# Mutations at the interface of a nanobody with a DUF985 protein

The starting design is a 115-residue nanobody that sits on a DUF985 domain-containing protein from Alphaproteobacteria, using all three CDR loops and part of its framework. All structures and changes in binding described here are computed predictions, not measurements.

Target sequence: MTTAQEIVEKLDLAPHPEGGYYRRTYRHEDGVSGRAFASSIYYLIEQKSFALWHRVDADELWFWHAGAPAVIETGADTKADETHTMSMDLAAGHKPQLVIHGNTWQRIRSTGDWTLFSSVVSPEFTFETLDLHIEGRPADT

Starting nanobody: QLQLVESGGGLVQAGGSMRLSCAASRNISYYVAGWHRQAPGKQRELVAKINGKRTDYADSVKGRFTISRDNTKNTVYLQMNSLKVEDTAVYYCAAAILGPGGEYWGQGTQVTVSS

The two are predicted to dock like this:
Amino acid sequence: MTTAQEIVEKLDLAPHPEGGYYRRTYRHEDGVSGRAFASSIYYLIEQKSFALWHRVDADELWFWHAGAPAVIETGADTKADETHTMSMDLAAGHKPQLVIHGNTWQRIRSTGDWTLFSSVVSPEFTFETLDLHIEGRPADT
Amino acid sequence: QLQLVESGGGLVQAGGSMRLSCAASRNISYYVAGWHRQAPGKQRELVAKINGKRTDYADSVKGRFTISRDNTKNTVYLQMNSLKVEDTAVYYCAAAILGPGGEYWGQGTQVTVSS
């Protein structure tokens, strides 16, 4: 069985400091006002752990490639209005591609050990375009 | 494991100013950082957050509070001016990153605004 570590090695993914692995695979050479028309990454999710609600001011296309099915929740606010299950199990109603339009709140989890995606964002993803919801209560520490 | 420690809270008279600091145990330049507050009997609310040069504020504090960060010191600040009794709360520093890393919180610092 293909392991997450094998994928990381074969796709040359970089570790994220807090977990998971990614690599930018594309950035369009042209853009508007210093923001490229599009960018893409590989993204490997290794968890059933908590994922935060986030949105970007750009359209995002998720492409499921391998691993466990993934669940993507979307909403107009930081609550799920729709739930999408991504895999190649078309008979179960899953889909391998999902378009999330700009400024839609989303969060993602794998339903198993790992899920491999590509994510394309147009215009390109930049840190400043990310709106990340910090919703947890203080730990009882 | 990321640790966040708030300081700078205390007692201040209405109309006064106070600056909160949040020291992080390591570099958080790629985190979204912020301040939340919780008054007695109320839900915790976002006060301000910062990622890169982008800042966002709650309507109730716009024009009075300023969030900033110094990445060389791994520190996030909240400058609070024109304080009101309604600003009385425990203020929590938070940092979050997109992906499986989740969010981290400090233990909080009390701010009390007296009339």

Residues are numbered sequentially along each chain, without an antibody scheme, and belong to the nanobody unless labelled as the target's. Arg26, Tyr31 and Tyr104 converge on target Glu18. In CDR2, Lys49, Asn51 and Arg54 line the target segment from Phe127 to Leu132. Leu98 of CDR3 rests on target His54 and Leu130, while framework residues His36, Arg44 and Trp105 cover the target loop from Ile134 to Pro138.

## The CDR3 loop and its surroundings

Pro100Gln replaces a CDR3 proline that lies against target Gly19. The mutant is a comparable predicted binder, and the starting sequence remains the working design. Gln100 makes a main-chain hydrogen bond with the backbone of target Glu18, which may simply offset the lost packing.

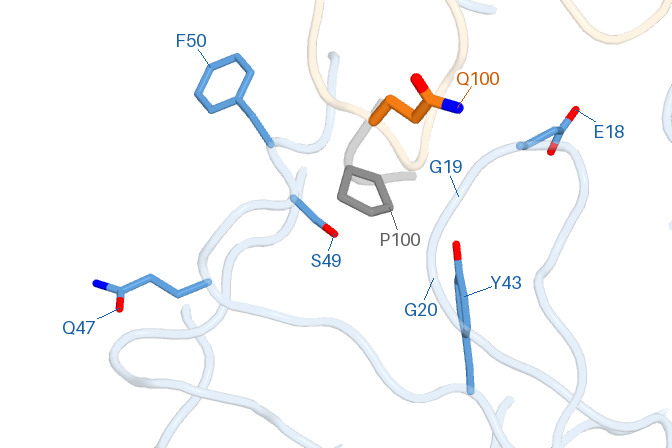
Pro100Gln near target Glu18 and Gly19, with the old side chain gray, the new one orange and target residues blue. Throughout, dashed lines are the polar contacts of just the one model drawn; some don't hold up in repeat predictions, and the text doesn't count them.

Gly99Tyr adds a ring where the glycine only grazes target Tyr43 and Phe50. This gives a better predicted binder, which becomes the working design. Tyr99 packs against target Tyr43, and the added aromatic contact probably outweighs the loss of packing between Glu103 and target Leu52.

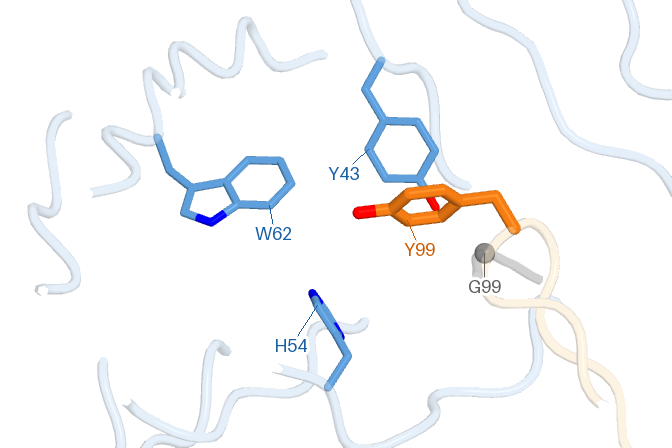
Gly99Tyr with target Tyr43, His54 and Trp62.

Gly52Ala and Ala96Tyr enlarge two small residues: Gly52 in CDR2 skims target Phe127 and Glu128, and Ala96 contacts target Leu132 and Ile134. The double mutant is a far poorer predicted binder. It has no reliable pose; crowding is plausible, but neither mutation can be singled out.

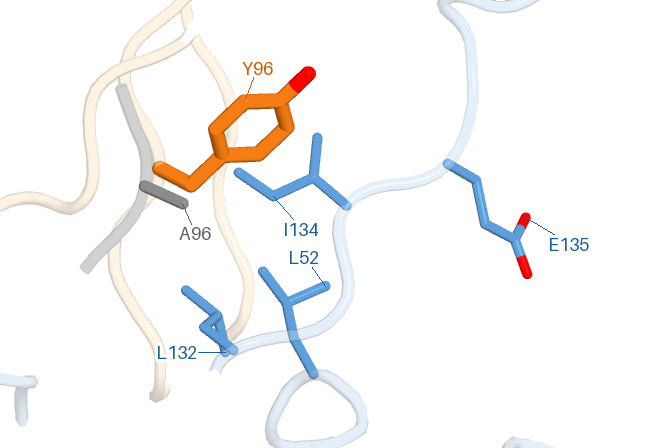
Ala96Tyr with target Leu52, Leu132, Ile134 and Glu135.

Leu98Asp puts a carboxylate where leucine nestles against target His54, Leu130 and Leu132. A much poorer predicted binder results, one that cannot be placed with confidence. Burying a charge against two leucines would likely cost hydration while giving up nonpolar contact.

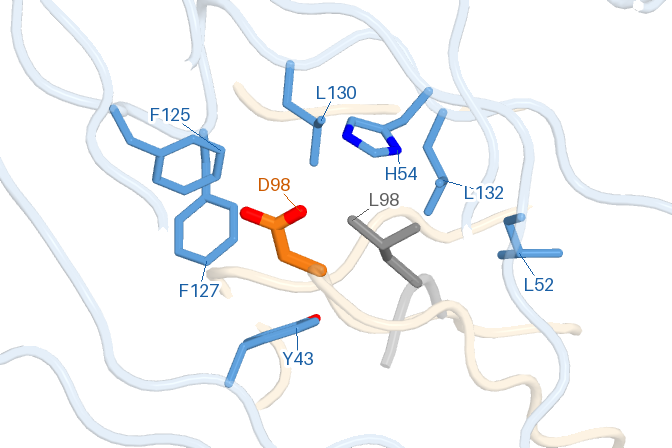
Leu98Asp with target His54, Leu130 and Leu132.

## Around target His16 and Phe127 to Ile134

In CDR1, Tyr30Asp replaces a ring that only brushes target Phe127. The mutant is a better predicted binder and is carried forward. Asp30 hydrogen-bonds to target His16, and Arg54 gains a bond to the backbone of target Glu128, although Ala96 loses target Leu132. Trading a little-used ring for polar contacts may explain the gain.

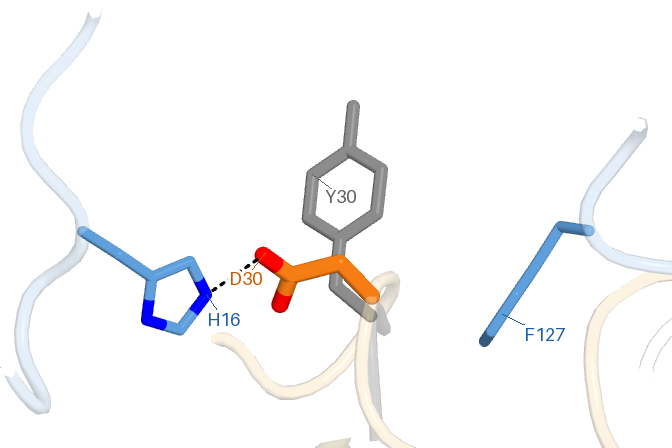
Tyr30Asp with target His16 and Phe127.

Asn51Arg and Arg54Lys alter CDR2 together. Asn51 hydrogen-bonds to the target backbone at Phe127 and Leu130; Arg54 does so at target Glu128 and forms a salt bridge with target Asp131. The pair makes a far poorer predicted binder. Arg51 takes over the salt bridge and bonds to the target backbone at Glu128 and Leu130, while Lys54 merely touches target Glu128. Positions 51 and 32 both lose target Phe127, which may be part of the cost.

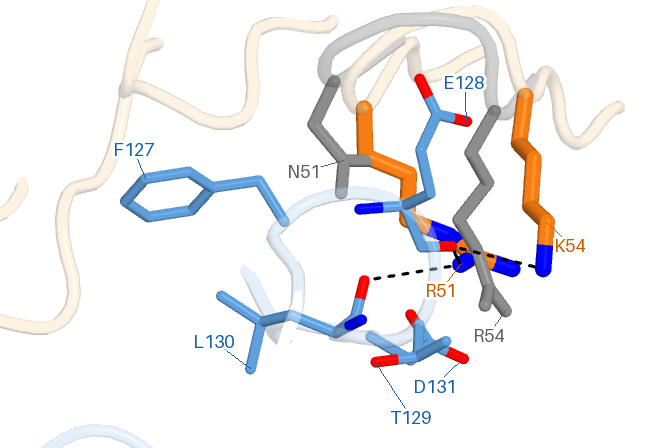
Asn51Arg and Arg54Lys along target Phe127 to Asp131.

Leu98Pro and Glu103Pro introduce two prolines into CDR3. Leu98 contacts target Ala51, His54, Leu130 and Leu132, while Glu103 lies on target Ile134 and Glu135 and bonds to the latter's backbone. The mutant is a better predicted binder, and both mutations join the working design. Pro98 keeps target His54, Leu130 and Leu132 and adds a backbone-to-backbone hydrogen bond with target Leu52; Pro103 retains target Ile134. The prolines may stiffen the loop in a suitable shape, though their contributions cannot be separated.

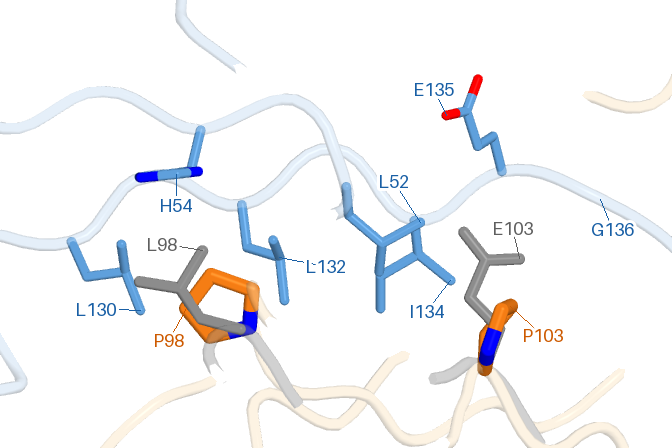
Leu98Pro and Glu103Pro with target Leu52, His54, Leu130, Leu132 and Ile134.

Gly52Tyr places a large side chain at the glycine that lightly touches target Phe127 and Glu128. It yields a much poorer predicted binder. Tyr52 packs against both, but Val32 and Asn51 lose their packing on target Phe127, Lys53 loses its bond to target Glu128, and Arg54 approaches the like charge of target Arg55. The ring seems to displace its neighbours.

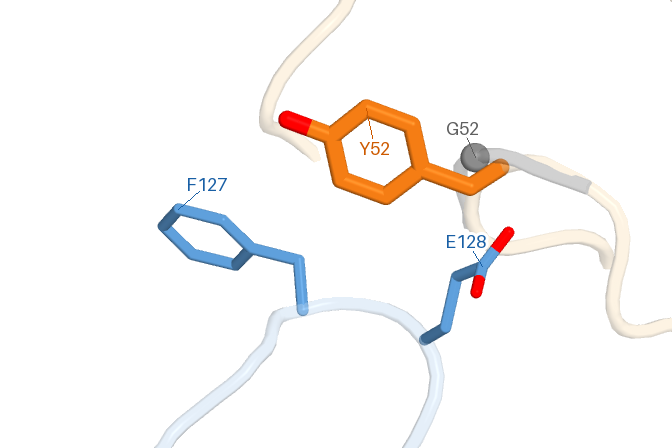
Gly52Tyr with target Phe127 and Glu128.

Asp30Phe and Tyr31Asn change adjacent CDR1 residues. In the working design, Asp30 now only grazes target Phe127, whereas Tyr31 packs against target Glu18 and hydrogen-bonds to it. This mutant is a far poorer predicted binder. Phe30 finds no lasting contact, and Asn31 touches target Phe127 instead. Losing the bond to target Glu18 is a likely cause, but either mutation could contribute.

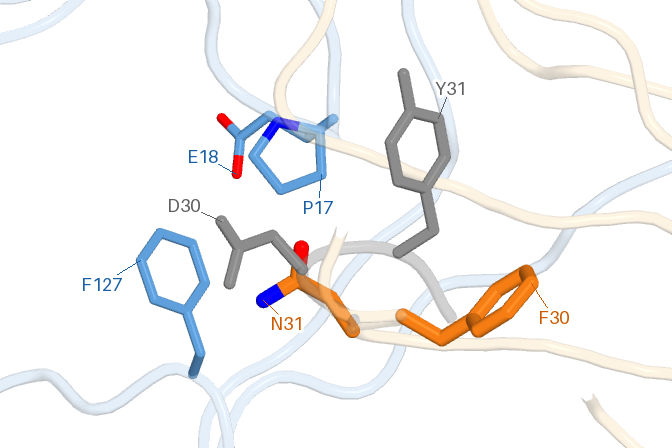
Asp30Phe and Tyr31Asn with target Pro17, Glu18 and Phe127.

## Polar anchors and the nonpolar centre

Lys49Pro is combined with Tyr104Phe. Lys49 forms a salt bridge with target Asp131 and bonds to the backbone of target Leu132, and Tyr104 hydrogen-bonds to target Glu18. The outcome is a much poorer predicted binder with no dependable pose. Both mutations remove hydrogen-bond donors, and proline may also distort the strand that carries it.

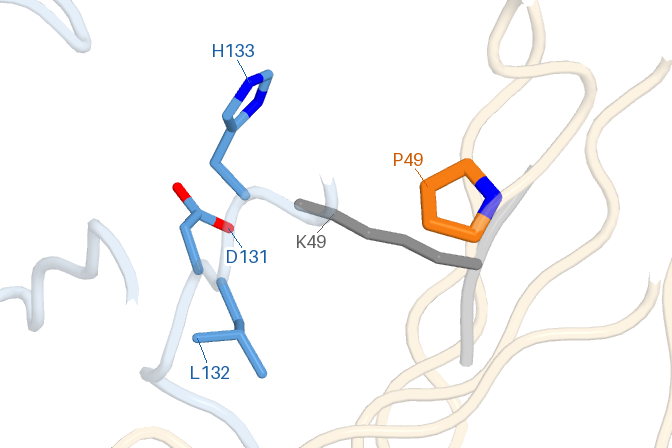
Lys49Pro with target Asp131, Leu132 and His133.

Pro98Tyr replaces the proline that sits on target His54, Leu130 and Leu132 and bonds to the backbone of target Leu52. The mutant is a far poorer predicted binder. Tyr98 keeps target His54 and Leu130 but loses the other two contacts, suggesting that the site prefers a smaller, nonpolar residue.

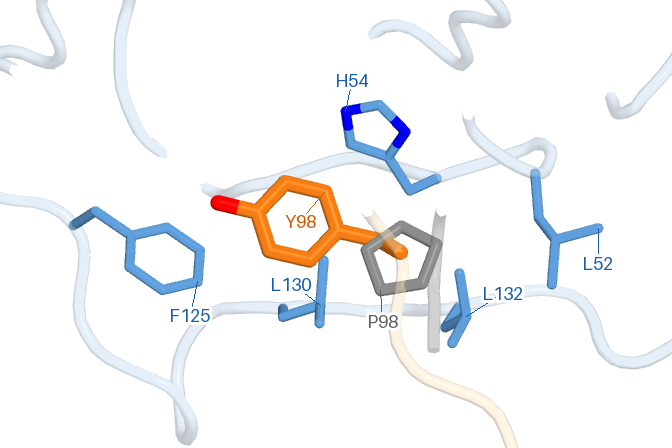
Pro98Tyr with target Leu52, His54, Leu130 and Leu132.

Ala96Met lengthens a side chain that rests on target Ile134. This single change makes a much poorer predicted binder, and no convincing pose emerges. Together with the earlier mutant containing Ala96Tyr, it suggests there is room for little more than a methyl group.

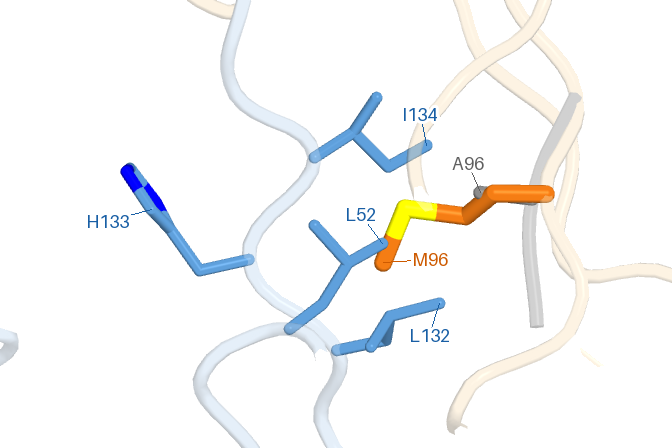
Ala96Met, laid onto the earlier design's pose, with target Leu132 and Ile134.

Ser29Glu and Pro100Leu alter a serine that barely reaches target Phe127 and a proline that now lies on target Gln47. Together they give a poorer predicted binder. Glu29 stays peripheral, while Leu100 meets target His16, Gly20 and Tyr43. Pro98 loses its bond to target Leu52 and Pro103 leaves target Ile134, so a shifted CDR3 may be responsible, although an effect of the added charge is not excluded.

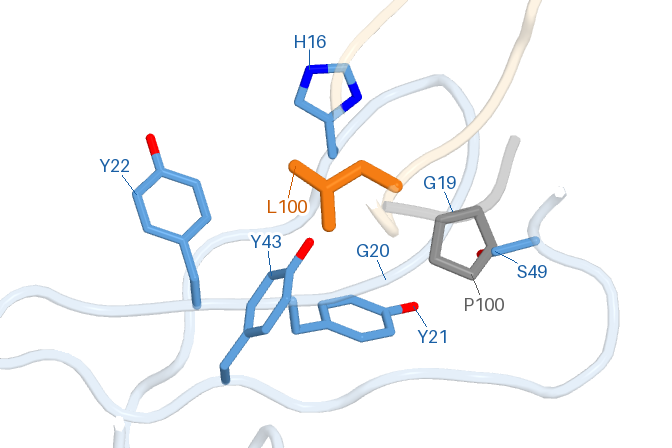
Pro100Leu, with the old binder laid onto the new pose, near target His16, Gly20 and Tyr43.

## Around target Asp131 and Glu18

Asn51Tyr exchanges the small amide residue that bonds to the target backbone at Phe127 and Leu130. The result is a far poorer predicted binder that lacks a well-defined pose. Like arginine before it, tyrosine is probably too large to reproduce this close fit.

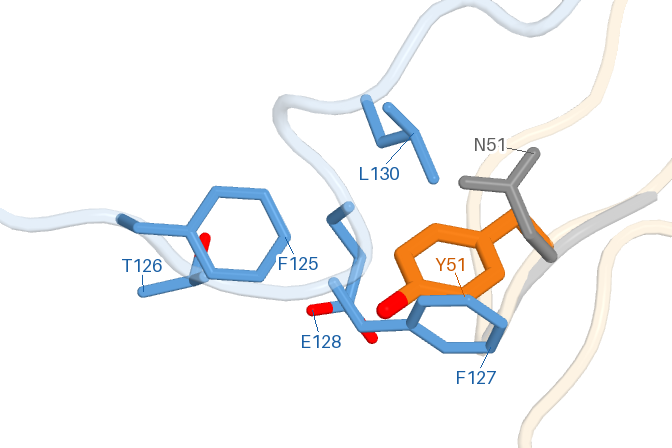
Asn51Tyr, laid onto the earlier design's pose, with target Phe127, Glu128 and Leu130.

Ile97Leu and Tyr104Arg affect neighbouring contacts: Ile97 lies against target His16 and Glu18, and Tyr104 packs against and bonds to that glutamate. The mutant is a much poorer predicted binder. Leu97 only skims target Pro17, Leu52 and Leu132, and Arg104 holds no steady contact. An opposite charge apparently does not replace the original pair's fit around target Glu18.

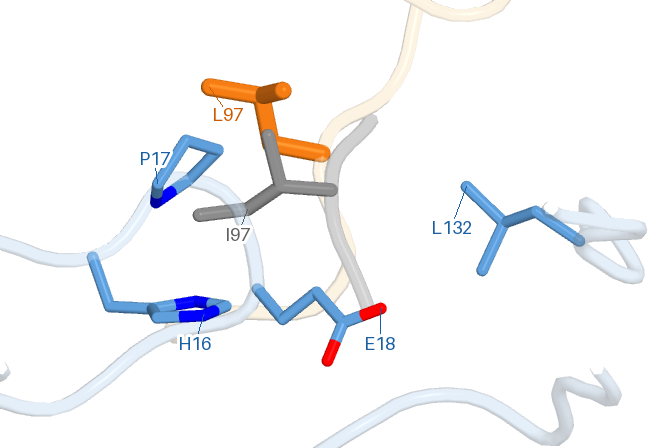
Ile97Leu with target His16, Pro17, Glu18 and Leu132.

Arg54Lys, now alone, changes the arginine that pairs with target Asp131 and bonds to the backbone of target Glu128. This mutant is a poorer predicted binder. Lys54 keeps only packing against target Glu128, so the reach and multiple donors of arginine seem to matter beyond its charge. The larger drop alongside Asn51Arg hints that this partner carried its own cost, though the working design has since changed.

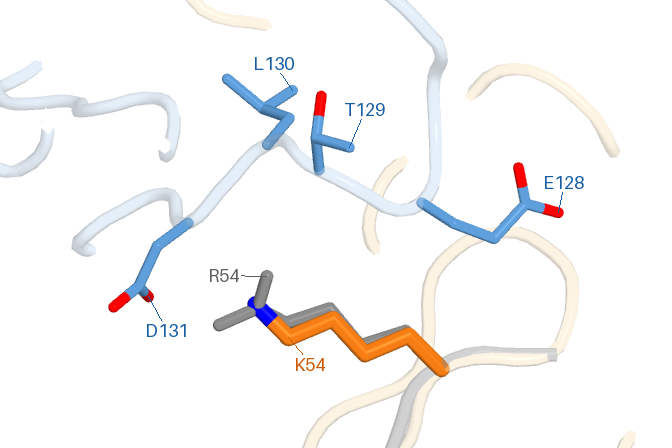
Arg54Lys with target Glu128, Thr129, Leu130 and Asp131.

Tyr31Trp and Lys49Arg enlarge the tyrosine bonded to target Glu18 and the lysine that engages target Asp131 and Leu132. A far poorer predicted binder results, with no trustworthy pose. Aromatic character and charge are both preserved, so exact geometry may matter, but there are no contacts to show at which position.

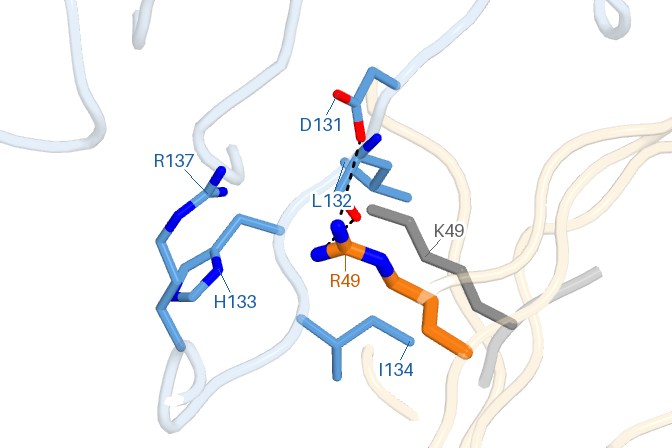
Lys49Arg with target Asp131, Leu132 and His133.

## The interface as a whole

The best design overall carries Tyr30Asp, Leu98Pro, Gly99Tyr and Glu103Pro. It is a far better predicted binder than the start, and its interface is modelled with confidence.

Final nanobody: QLQLVESGGGLVQAGGSMRLSCAASRNISDYVAGWHRQAPGKQRELVAKINGKRTDYADSVKGRFTISRDNTKNTVYLQMNSLKVEDTAVYYCAAAIPYPGGPYWGQGTQVTVSS

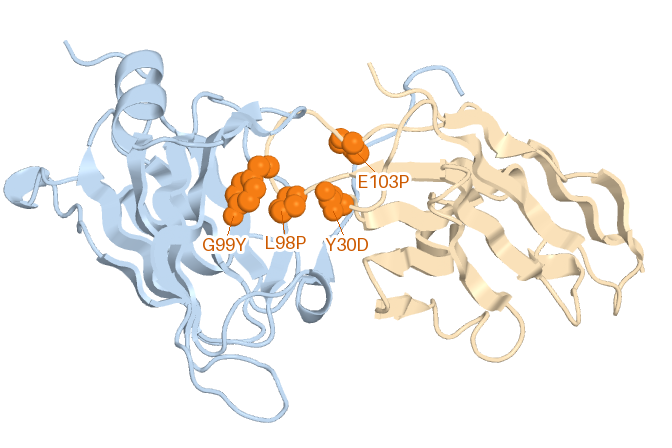
The final complex, with the target pale blue, the nanobody pale orange and side chains that differ from the start as orange spheres.

The predictions favor a binder that holds two acidic target residues. Arg26, Tyr31, Ile97 and Tyr104 surround target Glu18, while Lys49 and Arg54 pair with target Asp131 and, along with Asn51, bond to the nearby target backbone. Val32 supplies nonpolar contact with target Phe127 and Leu132, and His36, Ala96, Pro103 and Trp105 enclose target Ile134.

In CDR3, they favor a compact nonpolar residue at 98, with proline best when accompanied by Pro103, and a tyrosine at 99 against target Tyr43 and Ile108. Aspartate is preferred to tyrosine at 30, although its bond to target His16 does not persist in the final model.

The predictions argue against bulk at 51, 52 and 96, a carboxylate or aromatic ring at 98, and even conservative replacement of the polar anchors, as with lysine at 54. They also disfavor side chains that gain contacts of their own by displacing those of their neighbours.